# Side-chain swaps in a minibinder against acylphosphatase

Target, an acylphosphatase from Drosophilinae: MDSKGTQTEKKSGKIRKSNQKGRITLPDEVPLHHQNEPVVTESQAESEHRPSNNEPVYSCGFEVFGIVQGVSFRMYTLRRAQKLGVRGWCMNTSQNTVRGEIEGHIRAFESMRLWLKHTGSPTSRIDKCVFTDIIESSSFKFNNFTIIVE

Starting minibinder, 93 residues: NIFSEEDHARINKVKKKYGVDEADIIIKEGGIIHFNFYFIGLDEEEDEVDLESLFDEIDEILEDIFGDKVEAEYNYYFDDIDYDAIEEYYLNN

The predicted pose of the binder on its target:
Amino acid sequence: MDSKGTQTEKKSGKIRKSNQKGRITLPDEVPLHHQNEPVVTESQAESEHRPSNNEPVYSCGFEVFGIVQGVSFRMYTLRRAQKLGVRGWCMNTSQNTVRGEIEGHIRAFESMRLWLKHTGSPTSRIDKCVFTDIIESSSFKFNNFTIIVE
Amino acid sequence: NIFSEEDHARINKVKKKYGVDEADIIIKEGGIIHFNFYFIGLDEEEDEVDLESLFDEIDEILEDIFGDKVEAEYNYYFDDIDYDAIEEYYLNN
């Protein structure tokens, strides 16, 4: 064990690291698009790869803070999830937040997280979005995306 | 959900110590926890980021919480920030 400066790997494990100069892509320039105008191009990485049944499913919980109740946030979350193929659920909380779970293949999952963090419904104001750690699985656990009312 | 708020606080303290701007924690099957560490505005060579110590400290936290039940995987990414290009971007937008 002596590799240094190329690929880090200190402890036992499979692949310890990759020194990739990852570009911090502003996520498609952080779609601060007008909430009233559709995005013309969907993504710059428009699909080199289409998901398949063998691809992992990623999931996490979320909670969105700000002006997110009474602004159709849950309905737009549902619509966005359906468009992306993201499954899960969301609900209003007694703390004036929206929380839920999302799951999807990597590109849909990342797109949904960015939308929850930065875009939201047209009249919402997102002050922050907190996510749980990500779980990688071999299959979906939800059949659809649902709004939970309680 | 395998980490408590206290566990995340410990991890976040280490991230701050080593200048990690963002991180993904991905729980995989087989007892594997994968970390992606993102360093924004740093250059591994120029800024001498001590990745070995970062991974060692995270390894210690994981051992404390889970013992020998987990293995860690580490990826890290440095963004090579072109400050002239960033300035030009903001001047034109």
């Amino acid at each position: 064990m002596d590799s240094k400066g190329t690929q880090t790997e200190k402890k036992s494990g499979k692949i310890r690291k990759s020194n990739q100069k990852g570009r911090i892509t502003l996520p498609d320039e952080v779609p601060l698009h007008h909430q009233n105008e559709p995005v013309v191009t969907e993504s710059q990485a428009e699909s080199e790869h289409r998901p398949s049944n063998n691809e992992p499913v990623y999931s996490c919980g979320f909670e969105v803070f700000g002006i997110v109740q009474g602004v159709s946030f849950r309905m737009y979350t549902l619509r966005r999830a359906q468009k992306l193929g993201v499954r899960g659920w969301c609900m209003n909380t007694s703390q004036n937040t929206v929380r839920g779970e999302i799951e999807g293949h990597i590109r849909a999952f990342e797109s949904m997280r960015l939308w929850l963090k930065h875009t939201g419904s047209p009249t919402s104001r997102i002050d922050k979005c907190v996510f749980t750690d990500i779980i990688e699985s071999s299959s979906f656990k939800f059949n659809n995306f649902t709004i939970i009312v309680e | 959900n395998i980490f408590s708020e206290e566990d995340h606080a410990r991890i976040n303290k280490v991230k701050k110590k080593y200048g990690v701007d963002e991180a993904d924690i991905i729980i995989k099957e087989g007892g594997i926890i994968h970390f992606n560490f993102y360093f924004i505005g740093l250059d591994e060579e120029e800024d001498e980021v001590d990745l070995e110590s970062l991974f060692d400290e995270i390894d210690e936290i994981l051992e404390d919480i889970f013992g020998d039940k987990v293995e860690a995987e580490y990826n890290y990414y440095f963004d090579d920030i072109d400050y002239d290009a960033i300035e030009e971007y903001y001047l034109n937008n």

The starting design holds the target in two places. Binder strand 1 runs along target D133 to E136, with binder I25 and I27 making backbone hydrogen bonds, D24, I26 and K28 packing alongside, and H8 reaching in from helix 1. Nearer the target's N terminus, binder Y74 pairs its backbone with target K17, and binder D59 forms a salt bridge with target R16.

All structures and effects on binding here are computed, not measured. Each trial modifies the running best, initially the starting design.

## Trial 1: D59->F, N75->E, D79->E

Once D59->F, N75->E and D79->E are made, the predicted interaction is severely undermined. Phenylalanine on helix 2 cannot keep the salt bridge to target R16, a plausible cost, while binder N75 and D79 only graze the target to begin with. The variant has no reliable pose in which to check this.

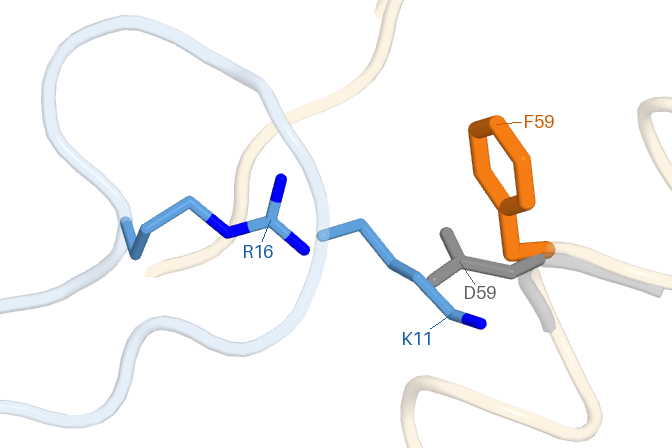
D59->F near target K11 and R16, with the old side chain gray, the new one orange and target residues blue. In every panel, a dashed line is a polar contact in that particular model; some don't hold up in repeat predictions, and the text doesn't count them.

## Trial 2: E52->W, Y77->T

For the E52->W, Y77->T variant, the modelled interface binds worse. Tryptophan gives helix 2 a new contact with target R16, and the shifted binder gains a salt bridge from its E22 to target K117. On strand 3, position 77 trades a light touch on target G22 for one on T25. These contacts do not explain the decline.

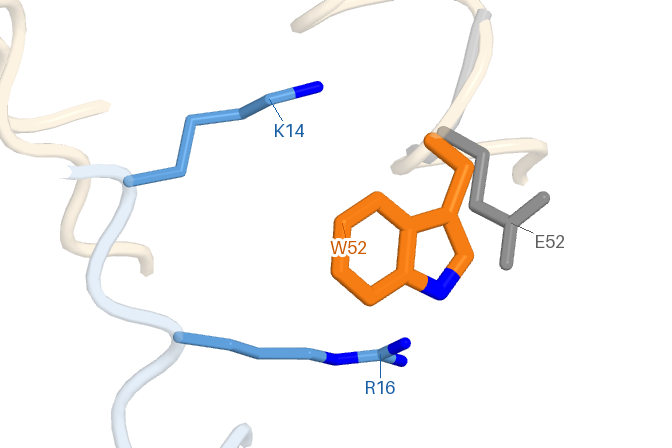
E52->W beside target K14 and R16.

## Trial 3: I25->F, Y77->L

With I25->F and Y77->L, the binder is predicted to bind far more weakly than the running best. Binder I25 lies against target D133 and pairs with target I134. A bulky ring may fit that strand less well than a beta-branched isoleucine, but the new pose is uncertain and the tyrosine is lost too.

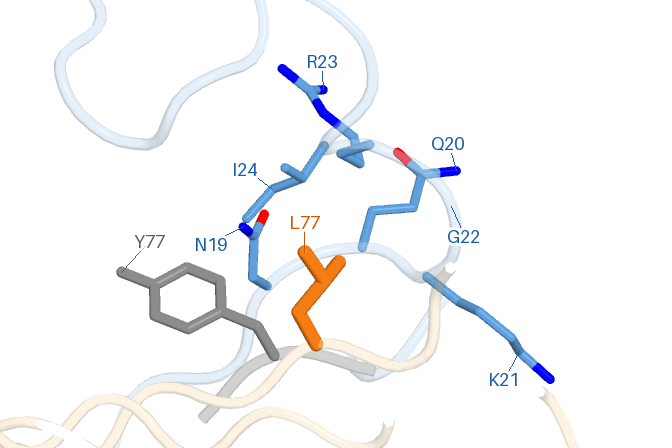
Y77->L with target N19 through I24.

## Trial 4: E29->D, D59->K, D80->L

Making E29->D, D59->K and D80->L sharply weakens the computed interaction. Binder loop residues E29 and D80 have only marginal contacts to lose. Lysine at 59, however, puts a positive charge where aspartate pairs with target R16. Repulsion is a reasonable guess, though no dependable pose emerges.

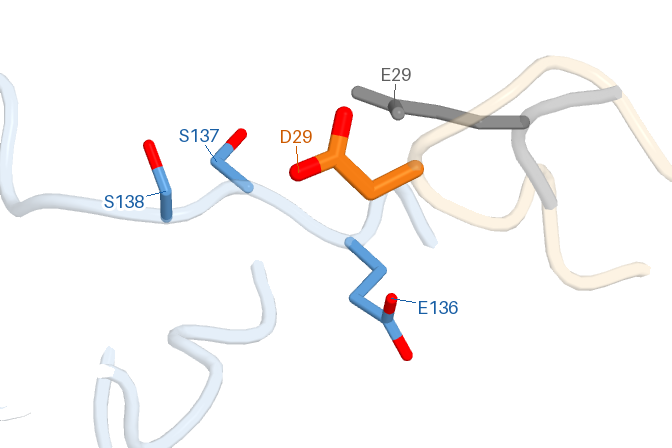
E29->D beside target E136, S137 and S138.

## Trial 5: I26->V, Y76->S, Y77->S

The I26->V, Y76->S, Y77->S variant is expected to bind far worse. Valine trims a side chain resting on target I134, and the serines replace rings that skim target S18 to Q20 and G22. Serine also favors strands less than tyrosine does, so strand 3 may suffer. The binder's placement is unresolved.

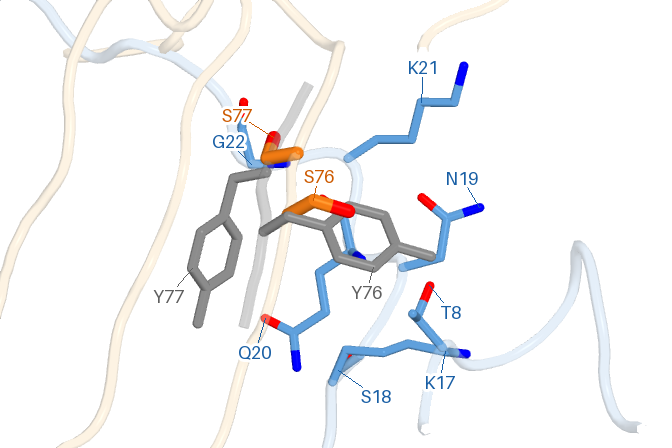
Y76->S and Y77->S along target K17 through G22.

## Trial 6: I27->A, Y76->E

Carrying I27->A and Y76->E, the binder falls far below the running best in predicted affinity. Binder I27 bonds to the backbone of target I134 and E136 and covers I135. Alanine could keep those bonds but offers little hydrophobic surface. Without a trustworthy pose, that loss cannot be separated from the new charge on strand 3.

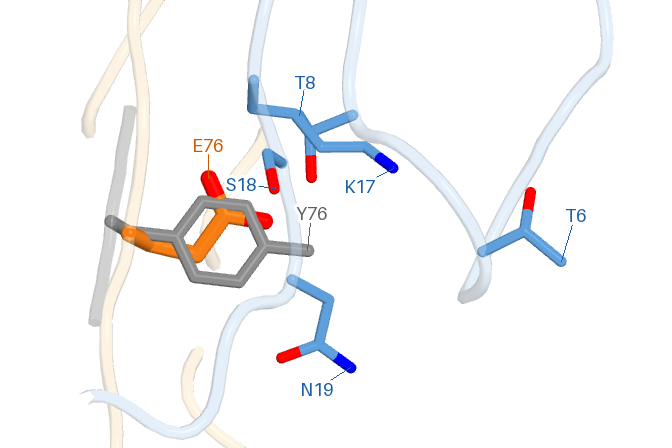
Y76->E near target K17, S18 and N19.

## Trial 7: F3->G, D80->E

After F3->G and D80->E, the modelled interaction is much weaker. The original loop residues only brush target D133 and K21, respectively, and the variant does not settle convincingly, so contacts explain little. Replacing phenylalanine with glycine might loosen the binder's own fold.

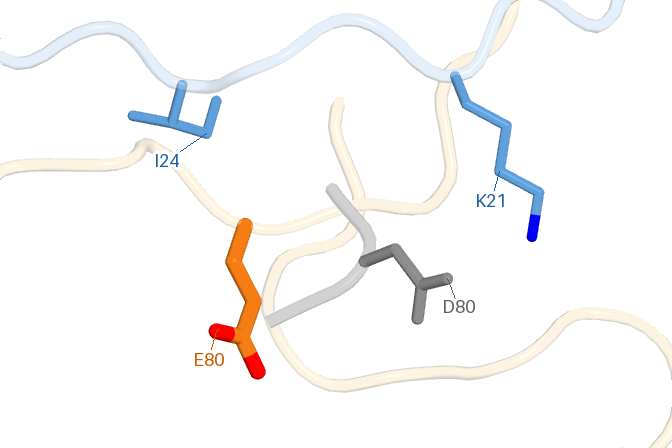
D80->E with target K21 and I24.

## Trial 8: I25->F, Y77->E

For I25->F with Y77->E, the predicted interface is far worse. As in trial 3, phenylalanine replaces the isoleucine beside target D133, and no clear pose results. The shared swap is suspect, but both trials also remove binder Y77, so either position could be responsible.

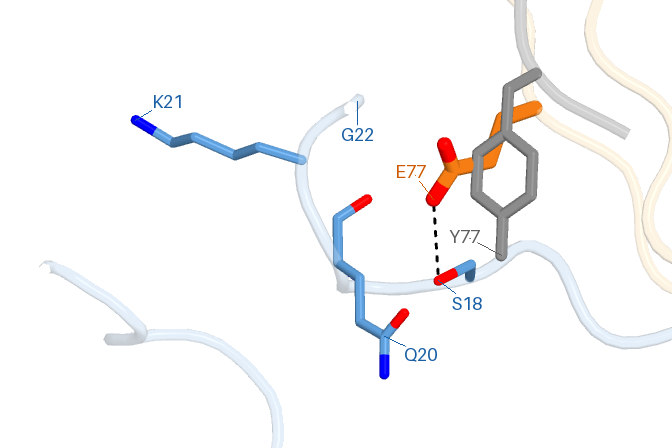
Y77->E near target S18, Q20, K21 and G22.

## Trial 9: E22->R, E52->F, Y74->E

The binder with E22->R, E52->F and Y74->E is computed to bind much more weakly than the running best. Neither original glutamate has a steady target contact, whereas binder Y74 pairs with target K17. Glutamate, a poorer strand former, may support that backbone pairing less well, although the variant's geometry is uncertain.

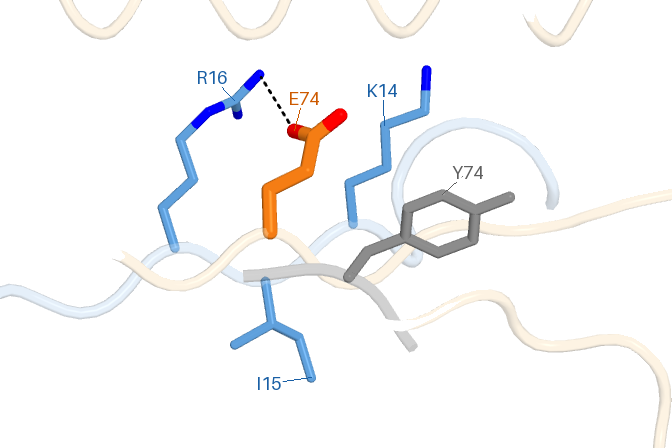
Y74->E beside target K14, I15 and R16.

## Trial 10: I25->L, Y76->H

Once I25->L and Y76->H are in place, the predicted interaction deteriorates greatly. Leucine keeps the hydrophobic bulk beside target D133 but moves the branch point, and histidine puts a smaller ring near target S18 to Q20. No reliable pose remains, suggesting that side-chain shape matters at one or both positions.

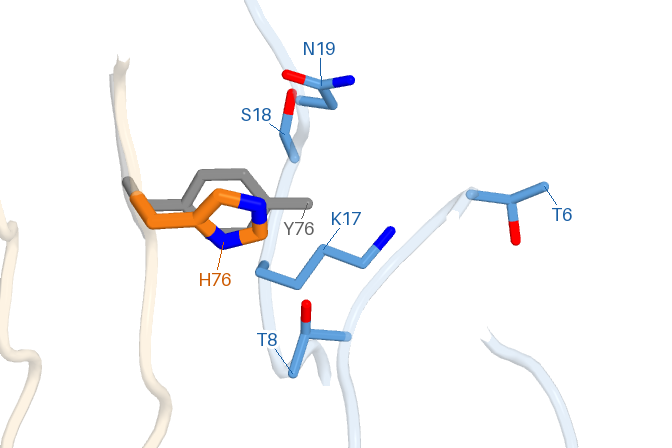
Y76->H near target K17, S18 and N19.

## Trial 11: F3->I, D59->N

The F3->I, D59->N variant binds far worse in the prediction. Asparagine is close to aspartate in size but lacks the charge that attracts target R16. That may matter, though the pose is unresolved and binder F3, which grazes target D133, changes as well.

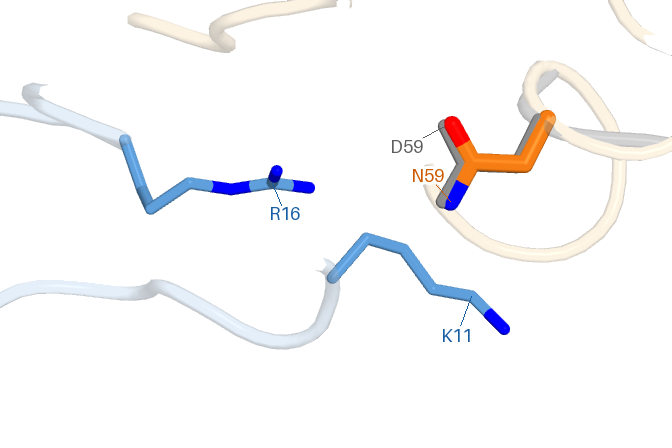
D59->N with target K11 and R16.

## Trial 12: I27->V, E73->N

With I27->V and E73->N, expected binding is far weaker than for the running best. Valine shortens the side chain lying on target I135, while binder E73 on strand 3 has only a glancing contact with target I15. Poorer packing at 27 would fit trial 6 too, but no dependable structure confirms it.

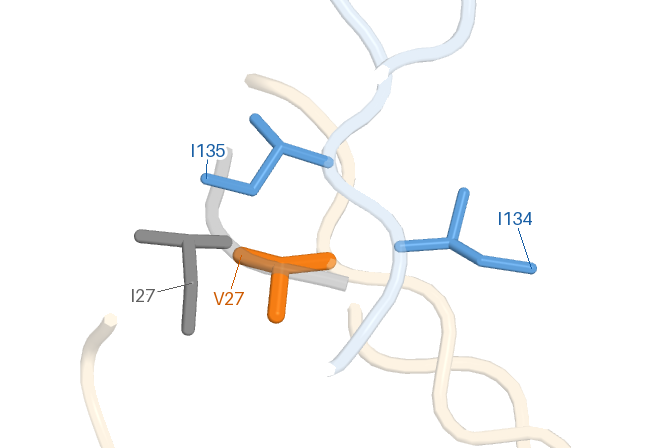
I27->V beside target I134 and I135.

## Trial 13: D59->S, Y74->F

Introducing D59->S and Y74->F undermines the computed interaction. Serine cannot form the salt bridge to target R16, while phenylalanine could in principle keep the backbone bond to target K17. The drop is smaller than in the other trials that replace D59, and the uncertain pose does not reveal why.

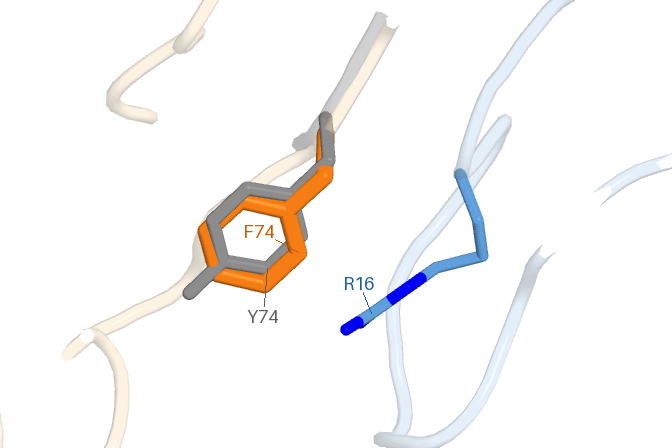
Y74->F near target R16.

## Trial 14: D24->V, Y77->L

For the D24->V, Y77->L variant, modelled binding is far worse. Binder D24 rests against target I134, where valine might seem welcome, yet the variant finds no convincing placement. Losing binder Y77 may contribute, but neither swap is tested alone. The starting design is still the running best.

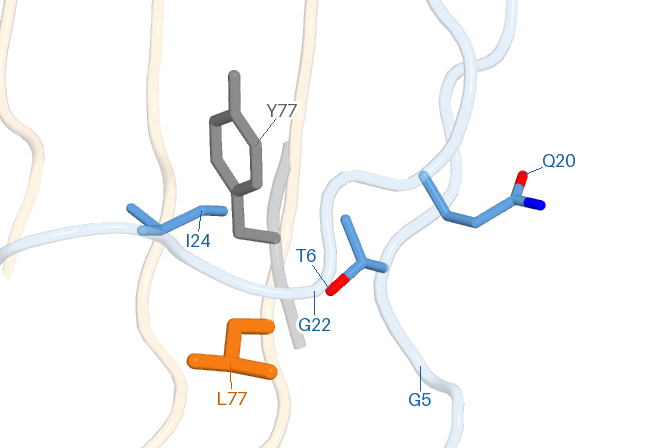
Y77->L near target Q20, G22 and I24.

## Trial 15: E29->L, D80->P, I86->L

With E29->L, D80->P and I86->L, the binder is predicted to bind far more strongly than the running best. Where binder E29 hardly reaches the target, L29 packs against target E136 and S137 and makes a backbone hydrogen bond to E136. Removing a negative charge beside that glutamate plausibly lets the loop approach.

On helix 3, binder L86 meets target L32 and L114, a hydrophobic match where isoleucine has no steady contact. Proline gives up a faint touch on target K21 and may stiffen its loop. The pose shifts, and binder Y77 settles onto target G22. No swap can take sole credit, and all three carry forward.

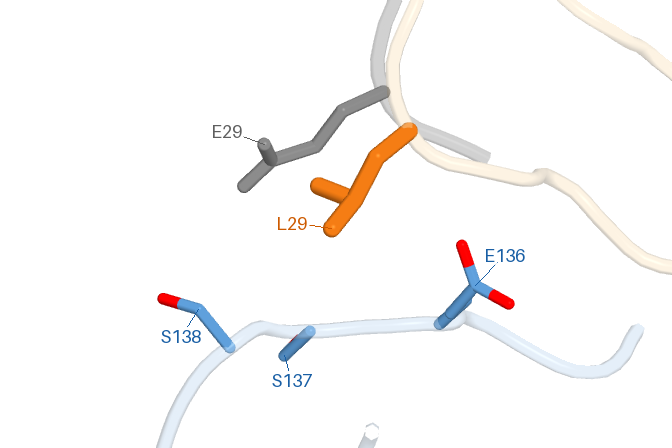
E29->L beside target E136, S137 and S138.

## Trial 16: I26->L, E52->Q, L86->I

Once I26->L, E52->Q and L86->I are made, the predicted interaction is greatly weakened. Binder L26 keeps target Y58 and I134 and adds P27, while position 52 stays marginal. Isoleucine at 86 loses target L32 and only grazes L114.

In the shifted pose, binder D59 gains a salt bridge to target K14 and binder I81 meets target I24, but binder Y77 leaves target G22. Lost packing at 86 would agree with trial 15, though the reversal is not isolated. The trial 15 design stays the running best.

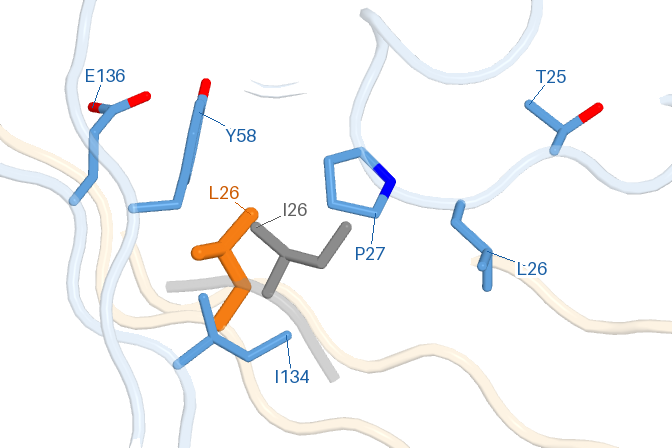
I26->L among target P27, Y58 and I134.

## Trial 17: N75->F, D79->G

For the N75->F, D79->G variant, the interface is predicted to bind better. On strand 3, phenylalanine lays a broad face against target Q20, which asparagine only brushes. Glycine lightly touches target I24 and may let its loop adjust. As the pose shifts, binder I32, F55 and E63 gain packing on target K17, N19 and I15, respectively. Both swaps are kept, their separate shares unknown.

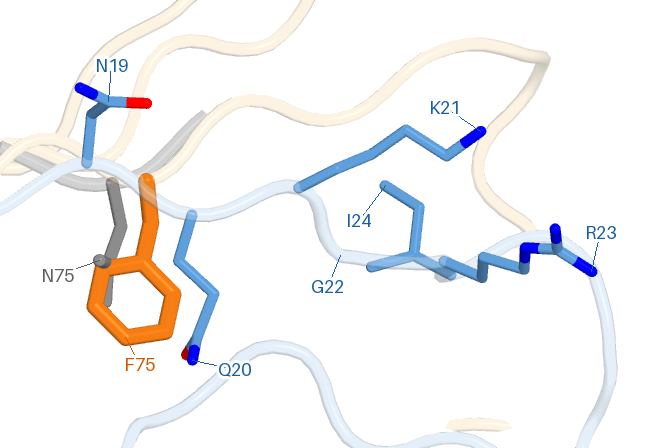
N75->F along target N19 through I24.

## The final design

The best design overall comes from trial 17 and carries E29->L, N75->F, D79->G, D80->P and I86->L. Its interface is confidently modelled, and its predicted binding is far better than the start's.

Final sequence: NIFSEEDHARINKVKKKYGVDEADIIIKLGGIIHFNFYFIGLDEEEDEVDLESLFDEIDEILEDIFGDKVEAEYFYYFGPIDYDALEEYYLNN

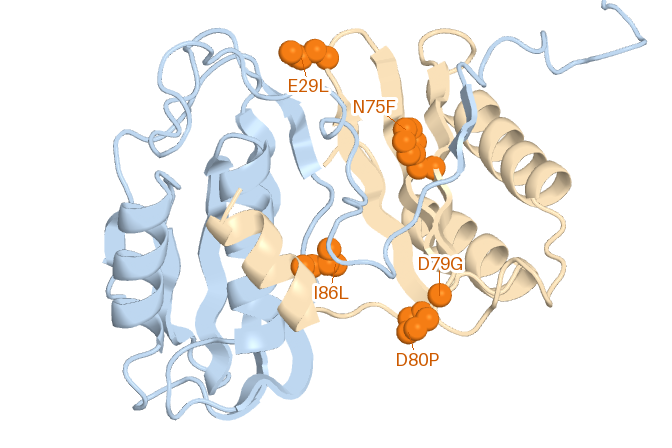
The final complex, target pale blue and binder pale orange, with side chains that differ from the start as orange spheres.

## What this target wants from a binder

The predictions favor backbone pairing along two target segments. Against target D133 to E136, they favor isoleucines at binder 25, 26 and 27, followed by an uncharged leucine at 29. Against target I15 to G22, binder A72, Y74 and Y76 supply the backbone bonds, with aromatic side chains from 74 to 77 providing the packing.

That second segment is rich in positive charge, and the favored design answers with acids: binder D56 and D59 for target R16, binder E73 for target K17, and binder E44 for target K21. Of these, D59 is the most thoroughly probed, and every variant replacing it fares worse.

Helix 3 adds a further patch, where binder Y83, E87 and Y90 cover the target helix from R107 to T119. Leucine at 86 accompanies the better designs, although it has no steady target contact in the final model.

The predictions argue against neutralizing or reversing the charge at 59, reshaping the strand 1 isoleucines, or giving up the strand 3 tyrosines. Because swaps always come in groups, these are patterns across variants and not proven single-residue effects. Extra contacts alone are a poor guide, since a variant can gain several and still lose predicted affinity.